Engineer: The target is the chemotaxis protein CheY from Sporocytophaga, possibly one domain of it: MEKVNCVLLVDDDEISNYLSERVIKKLEFSNKVKKSTNGEEALLYLAKHCCTFDDIYFPELILLDNNMPEMTGIEFLESLKAMNISTQDRMKVVVLTATANPKEEARMKELGISGFLTKPLTEEKLLEVVSTI

The starting binder is a nanobody: QVQLVETGGGLVQAGGSLRLSCATSGFTFSRYGMGWYRQAPGKERELVASITVLSITDYADSVKGRFTISRDNAKNTISLEMNSLKPDDTAVYYCNIIGRLMRVSDNWGQGTQVTVSS

In silico complex, binder last:
């Protein structure tokens, strides 16, 4: 069974992170699940693991909420792009958020996201998006 | 070992129809989106039809309305129904997974030749 090394969950809502982790584990999709409750913590994690693709902590998939205090998902994406990581083409960012705003969605697509999902994460939603990216 | 075996190609007159089939093995078929690609002489391989794990389909503009992709998870196969064929559809047709996140292999099958005469 093909698994990614790590899924990074970036969401200030700990309940949302918990529920998403349960879906990922049920599908047996990933070896590791890293949860972050803010964008800065997630960026520090990425900085630590960005340059060793064979690192089992390298997040091949990032599930990102936009509606976070301090650093929005859009601001996170802008910072990630500015880091200019050599392995960035191996990271897929999928936005998982409660509401869809077409202007925000268009901006996120411009910043290079691979997919856009509404909460809650379900097995069906996860399998559908990862099978195409 | 991933295996992809394309069949169903042949010579057909313009306006005709063909049905391609792709038998797959060596991976968990139901977890992957699948696609049909084609490569004409002197051109790069291009994706012409795709189907997701939920059977959501997408098509290149050049084949939209004429080609239909389908999948059978019980048989681990995908198919391409090609109608109203044009000489520009002449190519070798290949099946493979779509997407890069969960790649199992860079393998390609031998493909199946489709030749459309005018």
């Amino acid at each position: 069974m093909e698994k990614v090394n790590c899924v990074l969950l970036v969401d200030d809502d700990e309940i949302s992170n918990y529920l998403s982790e349960r879906v990922i584990k049920k599908l047996e999709f990933s070896n590791k699940v890293k949860k972050s409750t803010n964008g800065e913590e997630a960026l520090l994690y990425l900085a630590k693991h960005c340059c060793t693709f064979d690192d089992i902590y390298f997040p091949e998939l990032i599930l990102l909420d936009n509606n976070m205090p301090e650093m929005t998902g859009i601001e996170f994406l802008e910072s990630l792009k500015a880091m200019n990581i050599s392995t960035q083409d191996r990271m897929k960012v999928v936005v998982l958020t409660a509401t869809a705003n077409p202007k925000e969605e268009a901006r996120m697509k411009e910043l290079g996201i691979s997919g856009f999902l509404t909460k809650p994460l379900t097995e069906e939603k996860l399998l559908e998006v990862v099978s195409t990216i | 070992q991933v295996q992809l075996v394309e069949t169903g190609g042949g010579l057909v007159q313009a306006g005709g129809s063909l049905r391609l089939s792709c038998a797959t093995s060596g991976f968990t078929f139901s977890r992957y989106g699948m696609g049909w690609y084609r490569q004409a002489p002197g051109k790069e391989r291009e994706l012409v039809a795709s189907i997701t794990v939920l059977s959501i389909t997408d098509y290149a503009d050049s084949v939209k309305g004429r080609f239909t992709i389908s999948r059978d998870n019980a048989k681990n196969t995908i198919s391409l129904e090609m109608n109203s064929l044009k000489p520009d559809d002449t190519a070798v047709y290949y099946c493979n997974i779509i997407g890069r996140l969960m790649r199992v292999s860079d393998n390609w099958g031998q493909g199946t030749q489709v030749t459309v005469s005018s």

Where does it sit?

Analyst: It covers the target's C-terminal helix and tail, E124 to I133, and neighbouring residues including E2, V4, F29 and E60. Numbering is sequential along each chain, without an antibody scheme. Every structure and outcome here is computed, and none is measured.

Engineer: With the start as our reference, what does I98->S + V104->H do?

Analyst: In CDR3, I98 grazes target S131 and T132, and V104 grazes target E2. Computed binding goes down sharply, and no reliable pose emerges. Such light contacts hardly explain the loss, though the two hydrophobic side chains may support the loop itself.

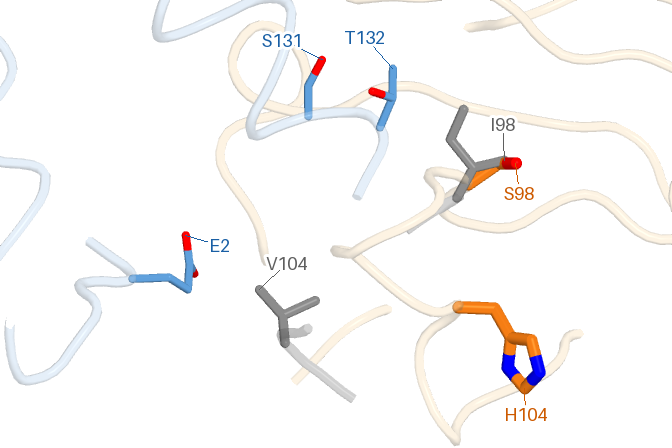
I98->S + V104->H overlaid on the reference pose near target E2, S131 and T132, with old side chains gray, new ones orange and target residues blue. Only one of the repeated predictions is pictured each time, with dashes for its possible hydrogen bonds; the description keeps to bonds found in a majority of the models.

Engineer: What about R31->W + G99->N?

Analyst: R31 in CDR1 rests against target M1 and L127 and hydrogen-bonds to the backbone of target L27. Binder G99 brushes target T132 and I133. Predicted affinity is much lower, with the placement uncertain. Tryptophan may not reproduce arginine's hydrogen bond, or asparagine may crowd the target's tail.

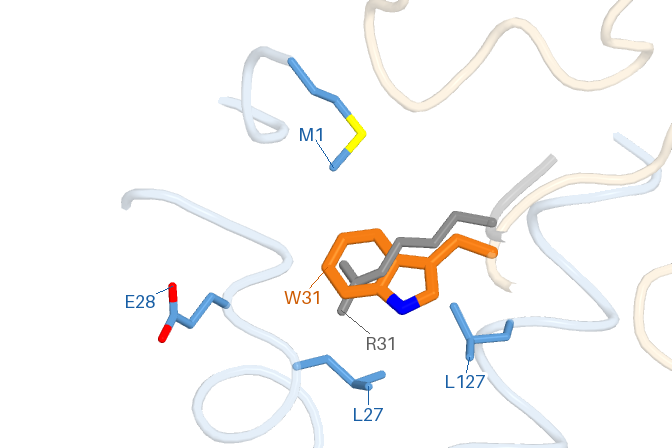
R31->W beside target M1, L27 and L127.

Engineer: And Y32->N + V53->W?

Analyst: Y32 in CDR1 lies against target E2, and V53 in CDR2 against target L127 and S131. This design is far inferior by the score and has no dependable pose. Tryptophan may be too large to fit against the helix, though its effect is not isolated.

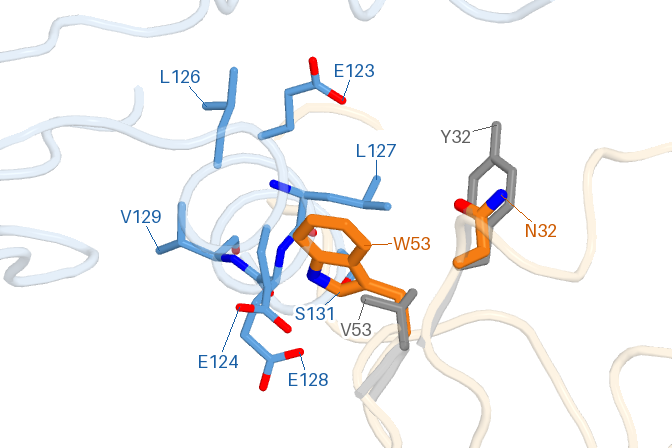
V53->W + Y32->N overlaid on the reference pose near target L127, E128 and S131.

Engineer: What is the effect of L54->F + L101->I?

Analyst: L54 in CDR2 contacts target E124 and E128, and its backbone hydrogen-bonds to the latter. L101 in CDR3 nestles among target V4, E60, K92, V130 and I133, pairing backbones with I133. Predicted affinity is lower, with no settled pose. Both mutations stay hydrophobic, so shape probably matters at one position or both.

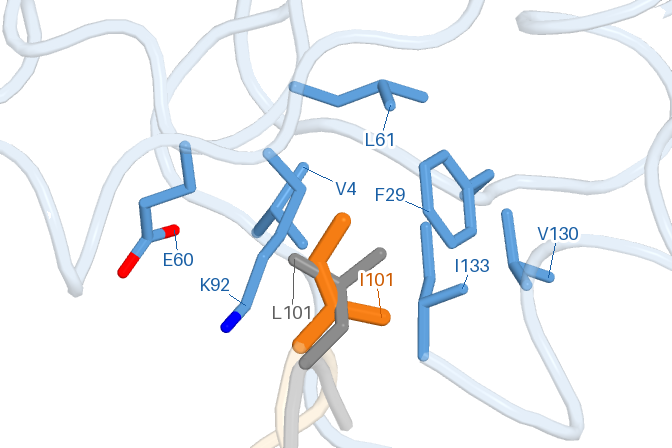
L101->I among target V4, E60, K92, V130 and I133.

Engineer: How does F27->R + L54->S fare?

Analyst: Binder F27 in CDR1 only skims target E2, while L54 lies on the helix at target E124 and E128. Predicted binding is much weaker, and the new contacts are unclear. Serine probably covers less of the helix, while arginine could disturb the packing within CDR1.

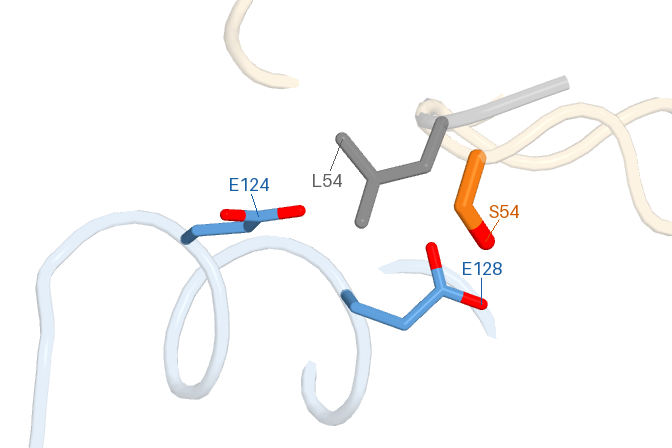
L54->S beside target E124 and E128.

Engineer: What happens with V53->A + V104->G?

Analyst: V53 sits on target L127 and S131, while V104 just reaches target E2. Computed binding goes down a long way, leaving no trustworthy pose. Alanine may leave a gap against the helix, and glycine may loosen CDR3.

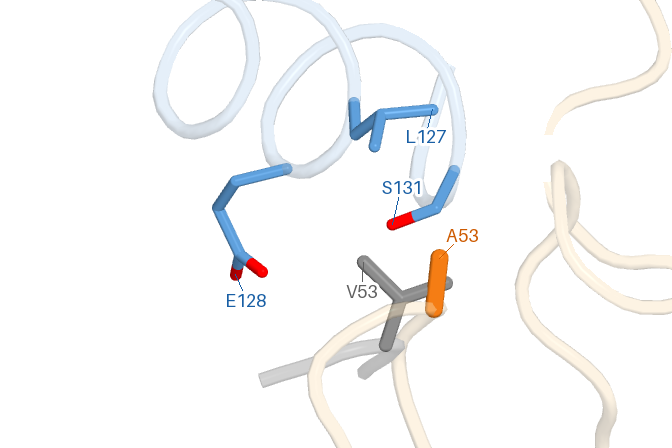
V53->A beside target L127, E128 and S131.

Engineer: And L54->I + I98->E?

Analyst: L54 leans on target E124 and E128, and I98 lightly meets target S131 and T132. The design is far inferior by the score, and its placement is unresolved. Isoleucine branches closer to the backbone and may fit differently, while glutamate may put a charge where a nonpolar group is preferred.

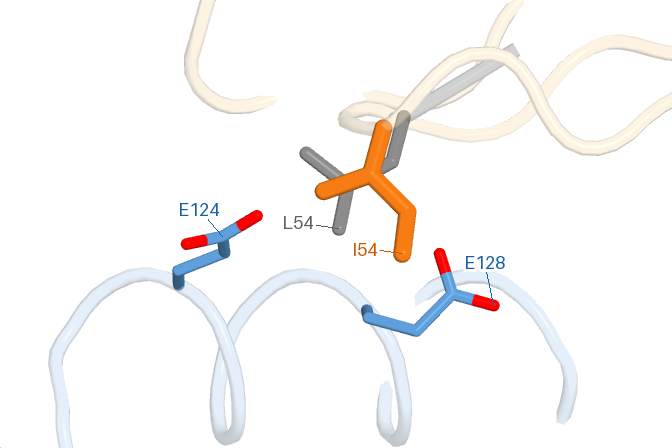
L54->I beside target E124 and E128.

Engineer: What of Y32->F + G33->S?

Analyst: Y32 touches target E2, and G33 shares a backbone hydrogen bond with target S131. Predicted binding is far weaker, without a credible pose. Glycine may allow a close approach that serine obstructs, although the missing tyrosine hydroxyl could also count.

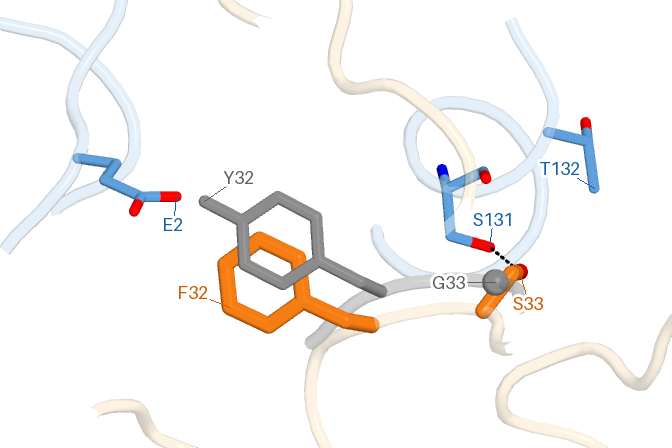
Y32->F + G33->S near target E2, S131 and T132.

Engineer: How about Y32->H + S105->P?

Analyst: Y32 lies against target E2, while S105 in CDR3 has no consistent target contact. Computed binding goes up sharply, and this design becomes the reference. H32 hydrogen-bonds to target E2, and P105 still makes no lasting contact. Binder M102 gains contact with target S131, and binder R103 forms a salt bridge with target E60, though it also nears the like charge of target R90. Histidine may suit the glutamate, and proline may stiffen CDR3 in a useful shape, but neither mutation can take the credit alone.

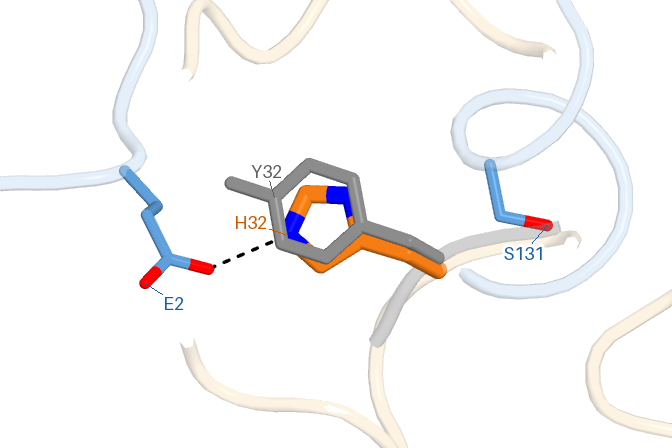
Y32->H near target E2 and S131.

Engineer: With H32 and P105 carried forward, what does T28->Y + V53->K do?

Analyst: Binder T28 hydrogen-bonds to target E2 through both backbone and side chain. V53 now contacts target L127, E128 and S131. Predicted affinity is much lower, and the pose is uncertain. Despite the nearby glutamates, lysine may be too long for valine's place, and tyrosine may forfeit threonine's side-chain bond.

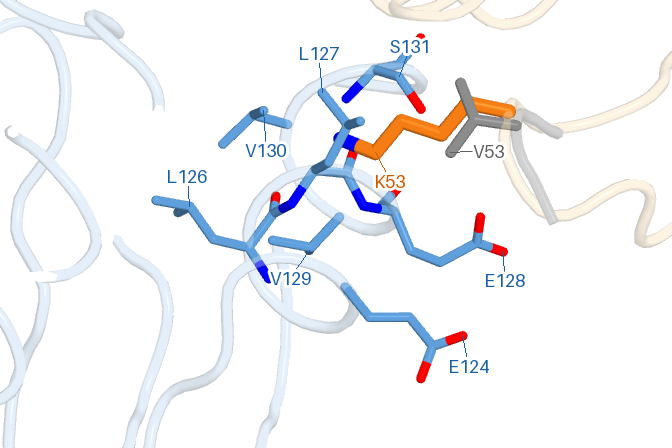
V53->K overlaid on the reference pose near target L127, E128 and S131.

Engineer: And T52->N + V53->P?

Analyst: T52 in CDR2 hydrogen-bonds to target E128 and touches target T132, with V53 alongside on the helix. Predicted binding is much weaker, with no clear placement. Asparagine may misplace the hydrogen bond, or proline, which lacks a backbone NH, may reshape the loop.

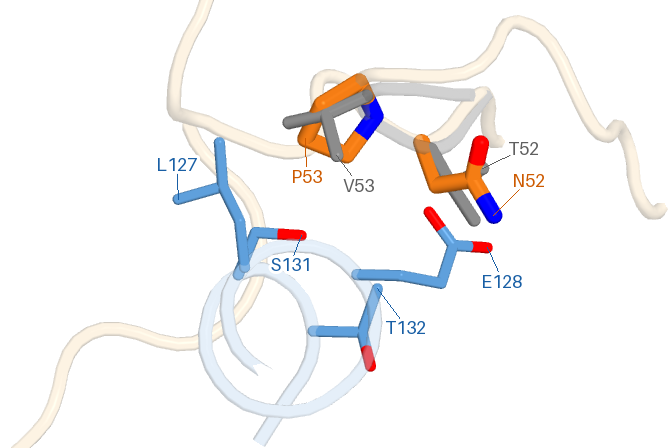
V53->P + T52->N overlaid on the reference pose near target L127, E128, S131 and T132.

Engineer: What comes of T52->D + L101->F?

Analyst: T52 bonds to target E128, and L101 now sits among target V4, F29, E60, L61, V130 and I133. Computed binding goes down steeply, and no new contacts can be trusted. Aspartate would probably repel the glutamate, and phenylalanine may overfill the largely hydrophobic pocket.

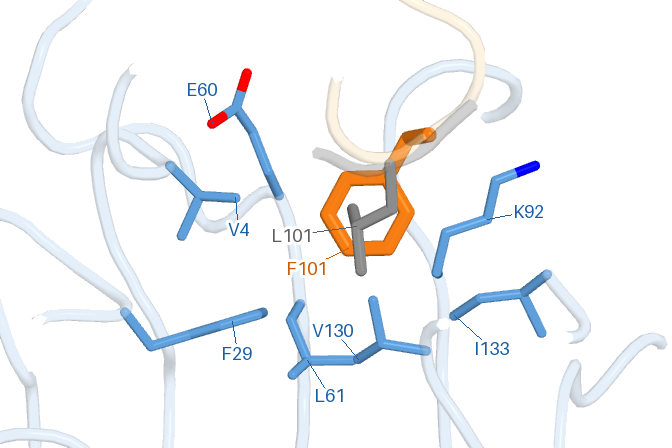
L101->F among target V4, F29, L61, V130 and I133.

Engineer: What about H32->N + L101->R?

Analyst: H32 hydrogen-bonds to target E2, and L101 occupies that pocket. By the score this design is far inferior, and it lacks a reliable pose. Burying arginine's charge is probably costly even with target E60 nearby, and asparagine may not reach target E2.

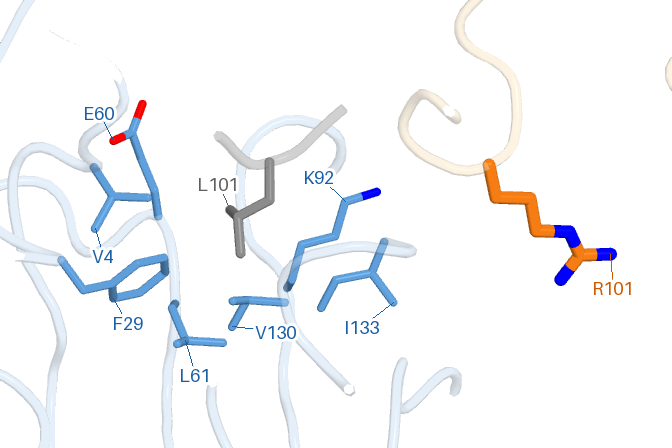
L101->R overlaid on the reference pose among target V4, F29, E60, V130 and I133.

Engineer: How does F27->Y + R31->Y do?

Analyst: Binder F27 grazes target E2, while R31 bonds to the backbone of target L27 and rests on target L127. Predicted affinity is far lower, with the placement in doubt. As with tryptophan, a ring at position 31 may lack arginine's flexible reach, though both designs carry a second mutation.

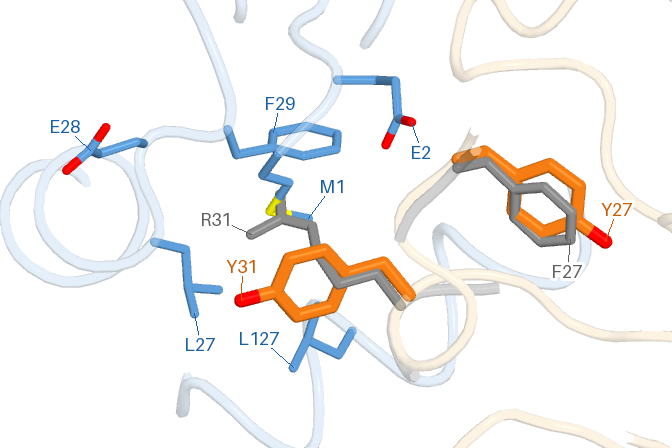
R31->Y + F27->Y near target M1, E2, L27 and L127.

Engineer: And R100->Y + L101->Y?

Analyst: Both binder residues pair backbones with target I133, and L101 fills the pocket beside it. Predicted binding is much weaker, and no convincing pose appears. Tyrosine at 101 may be too bulky and polar, which could also pull the backbones apart.

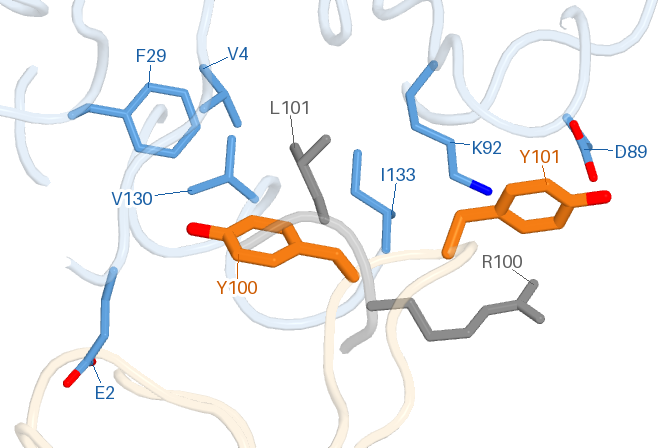
L101->Y + R100->Y overlaid on the reference pose near target V4, F29, K92, V130 and I133.

Engineer: What does I56->T + I98->V do?

Analyst: I56 in CDR2 skims target E128, and I98 now rests against target T132. Predicted affinity is higher, making this the reference. T56 hydrogen-bonds to target E128, and V98 keeps the T132 contact. Binder V53 trades its packing against E128 for a backbone hydrogen bond to it, while binder T52 and M102 lose contact with target T132 and V130 respectively. A hydroxyl probably suits the carboxylate better than isoleucine does, though valine may contribute too.

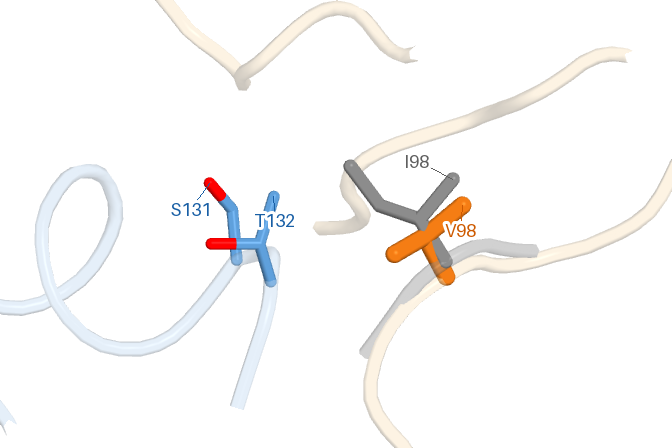
I98->V beside target S131 and T132.

Engineer: Which design is best overall?

Analyst: The one carrying Y32->H + I56->T + I98->V + S105->P: QVQLVETGGGLVQAGGSLRLSCATSGFTFSRHGMGWYRQAPGKERELVASITVLSTTDYADSVKGRFTISRDNAKNTISLEMNSLKPDDTAVYYCNIVGRLMRVPDNWGQGTQVTVSS

Its predicted binding is far stronger than the start's, and its modelled interface is moderately confident.

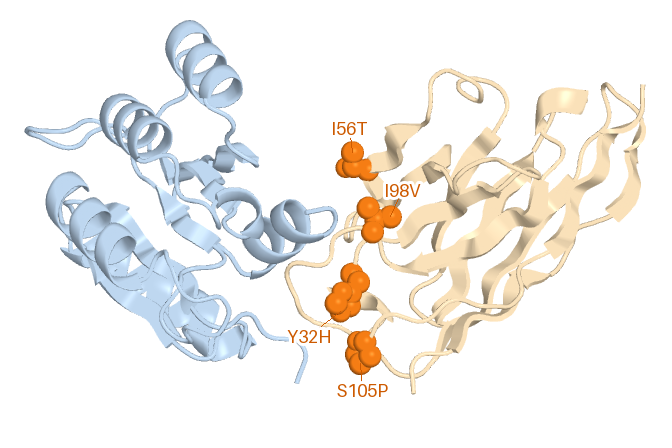
The whole final complex, with the target pale blue, the binder pale orange and side chains that differ from the start as orange spheres.

Engineer: So what does this target want from a binder?

Analyst: The predictions favor hydrogen-bond partners for two target glutamates: binder T28 and H32 for E2, and binder T52, T56 and the CDR2 backbone for E128. They favor modest aliphatic side chains for packing, with binder L101 among target V4, L61, V130 and I133, binder V53 and L54 on the helix, and binder V98 on target T132. The best design also keeps binder R31 reaching the backbone of target L27, G33 close against target S131, and proline at 105.

They disfavor designs with rings, charge or altered branching at binder 101, replacements for V53 or L54, aromatics at 31, an acid at 52 or polar residues at 98. Every mutation comes paired with another, so each single-position preference remains an inference.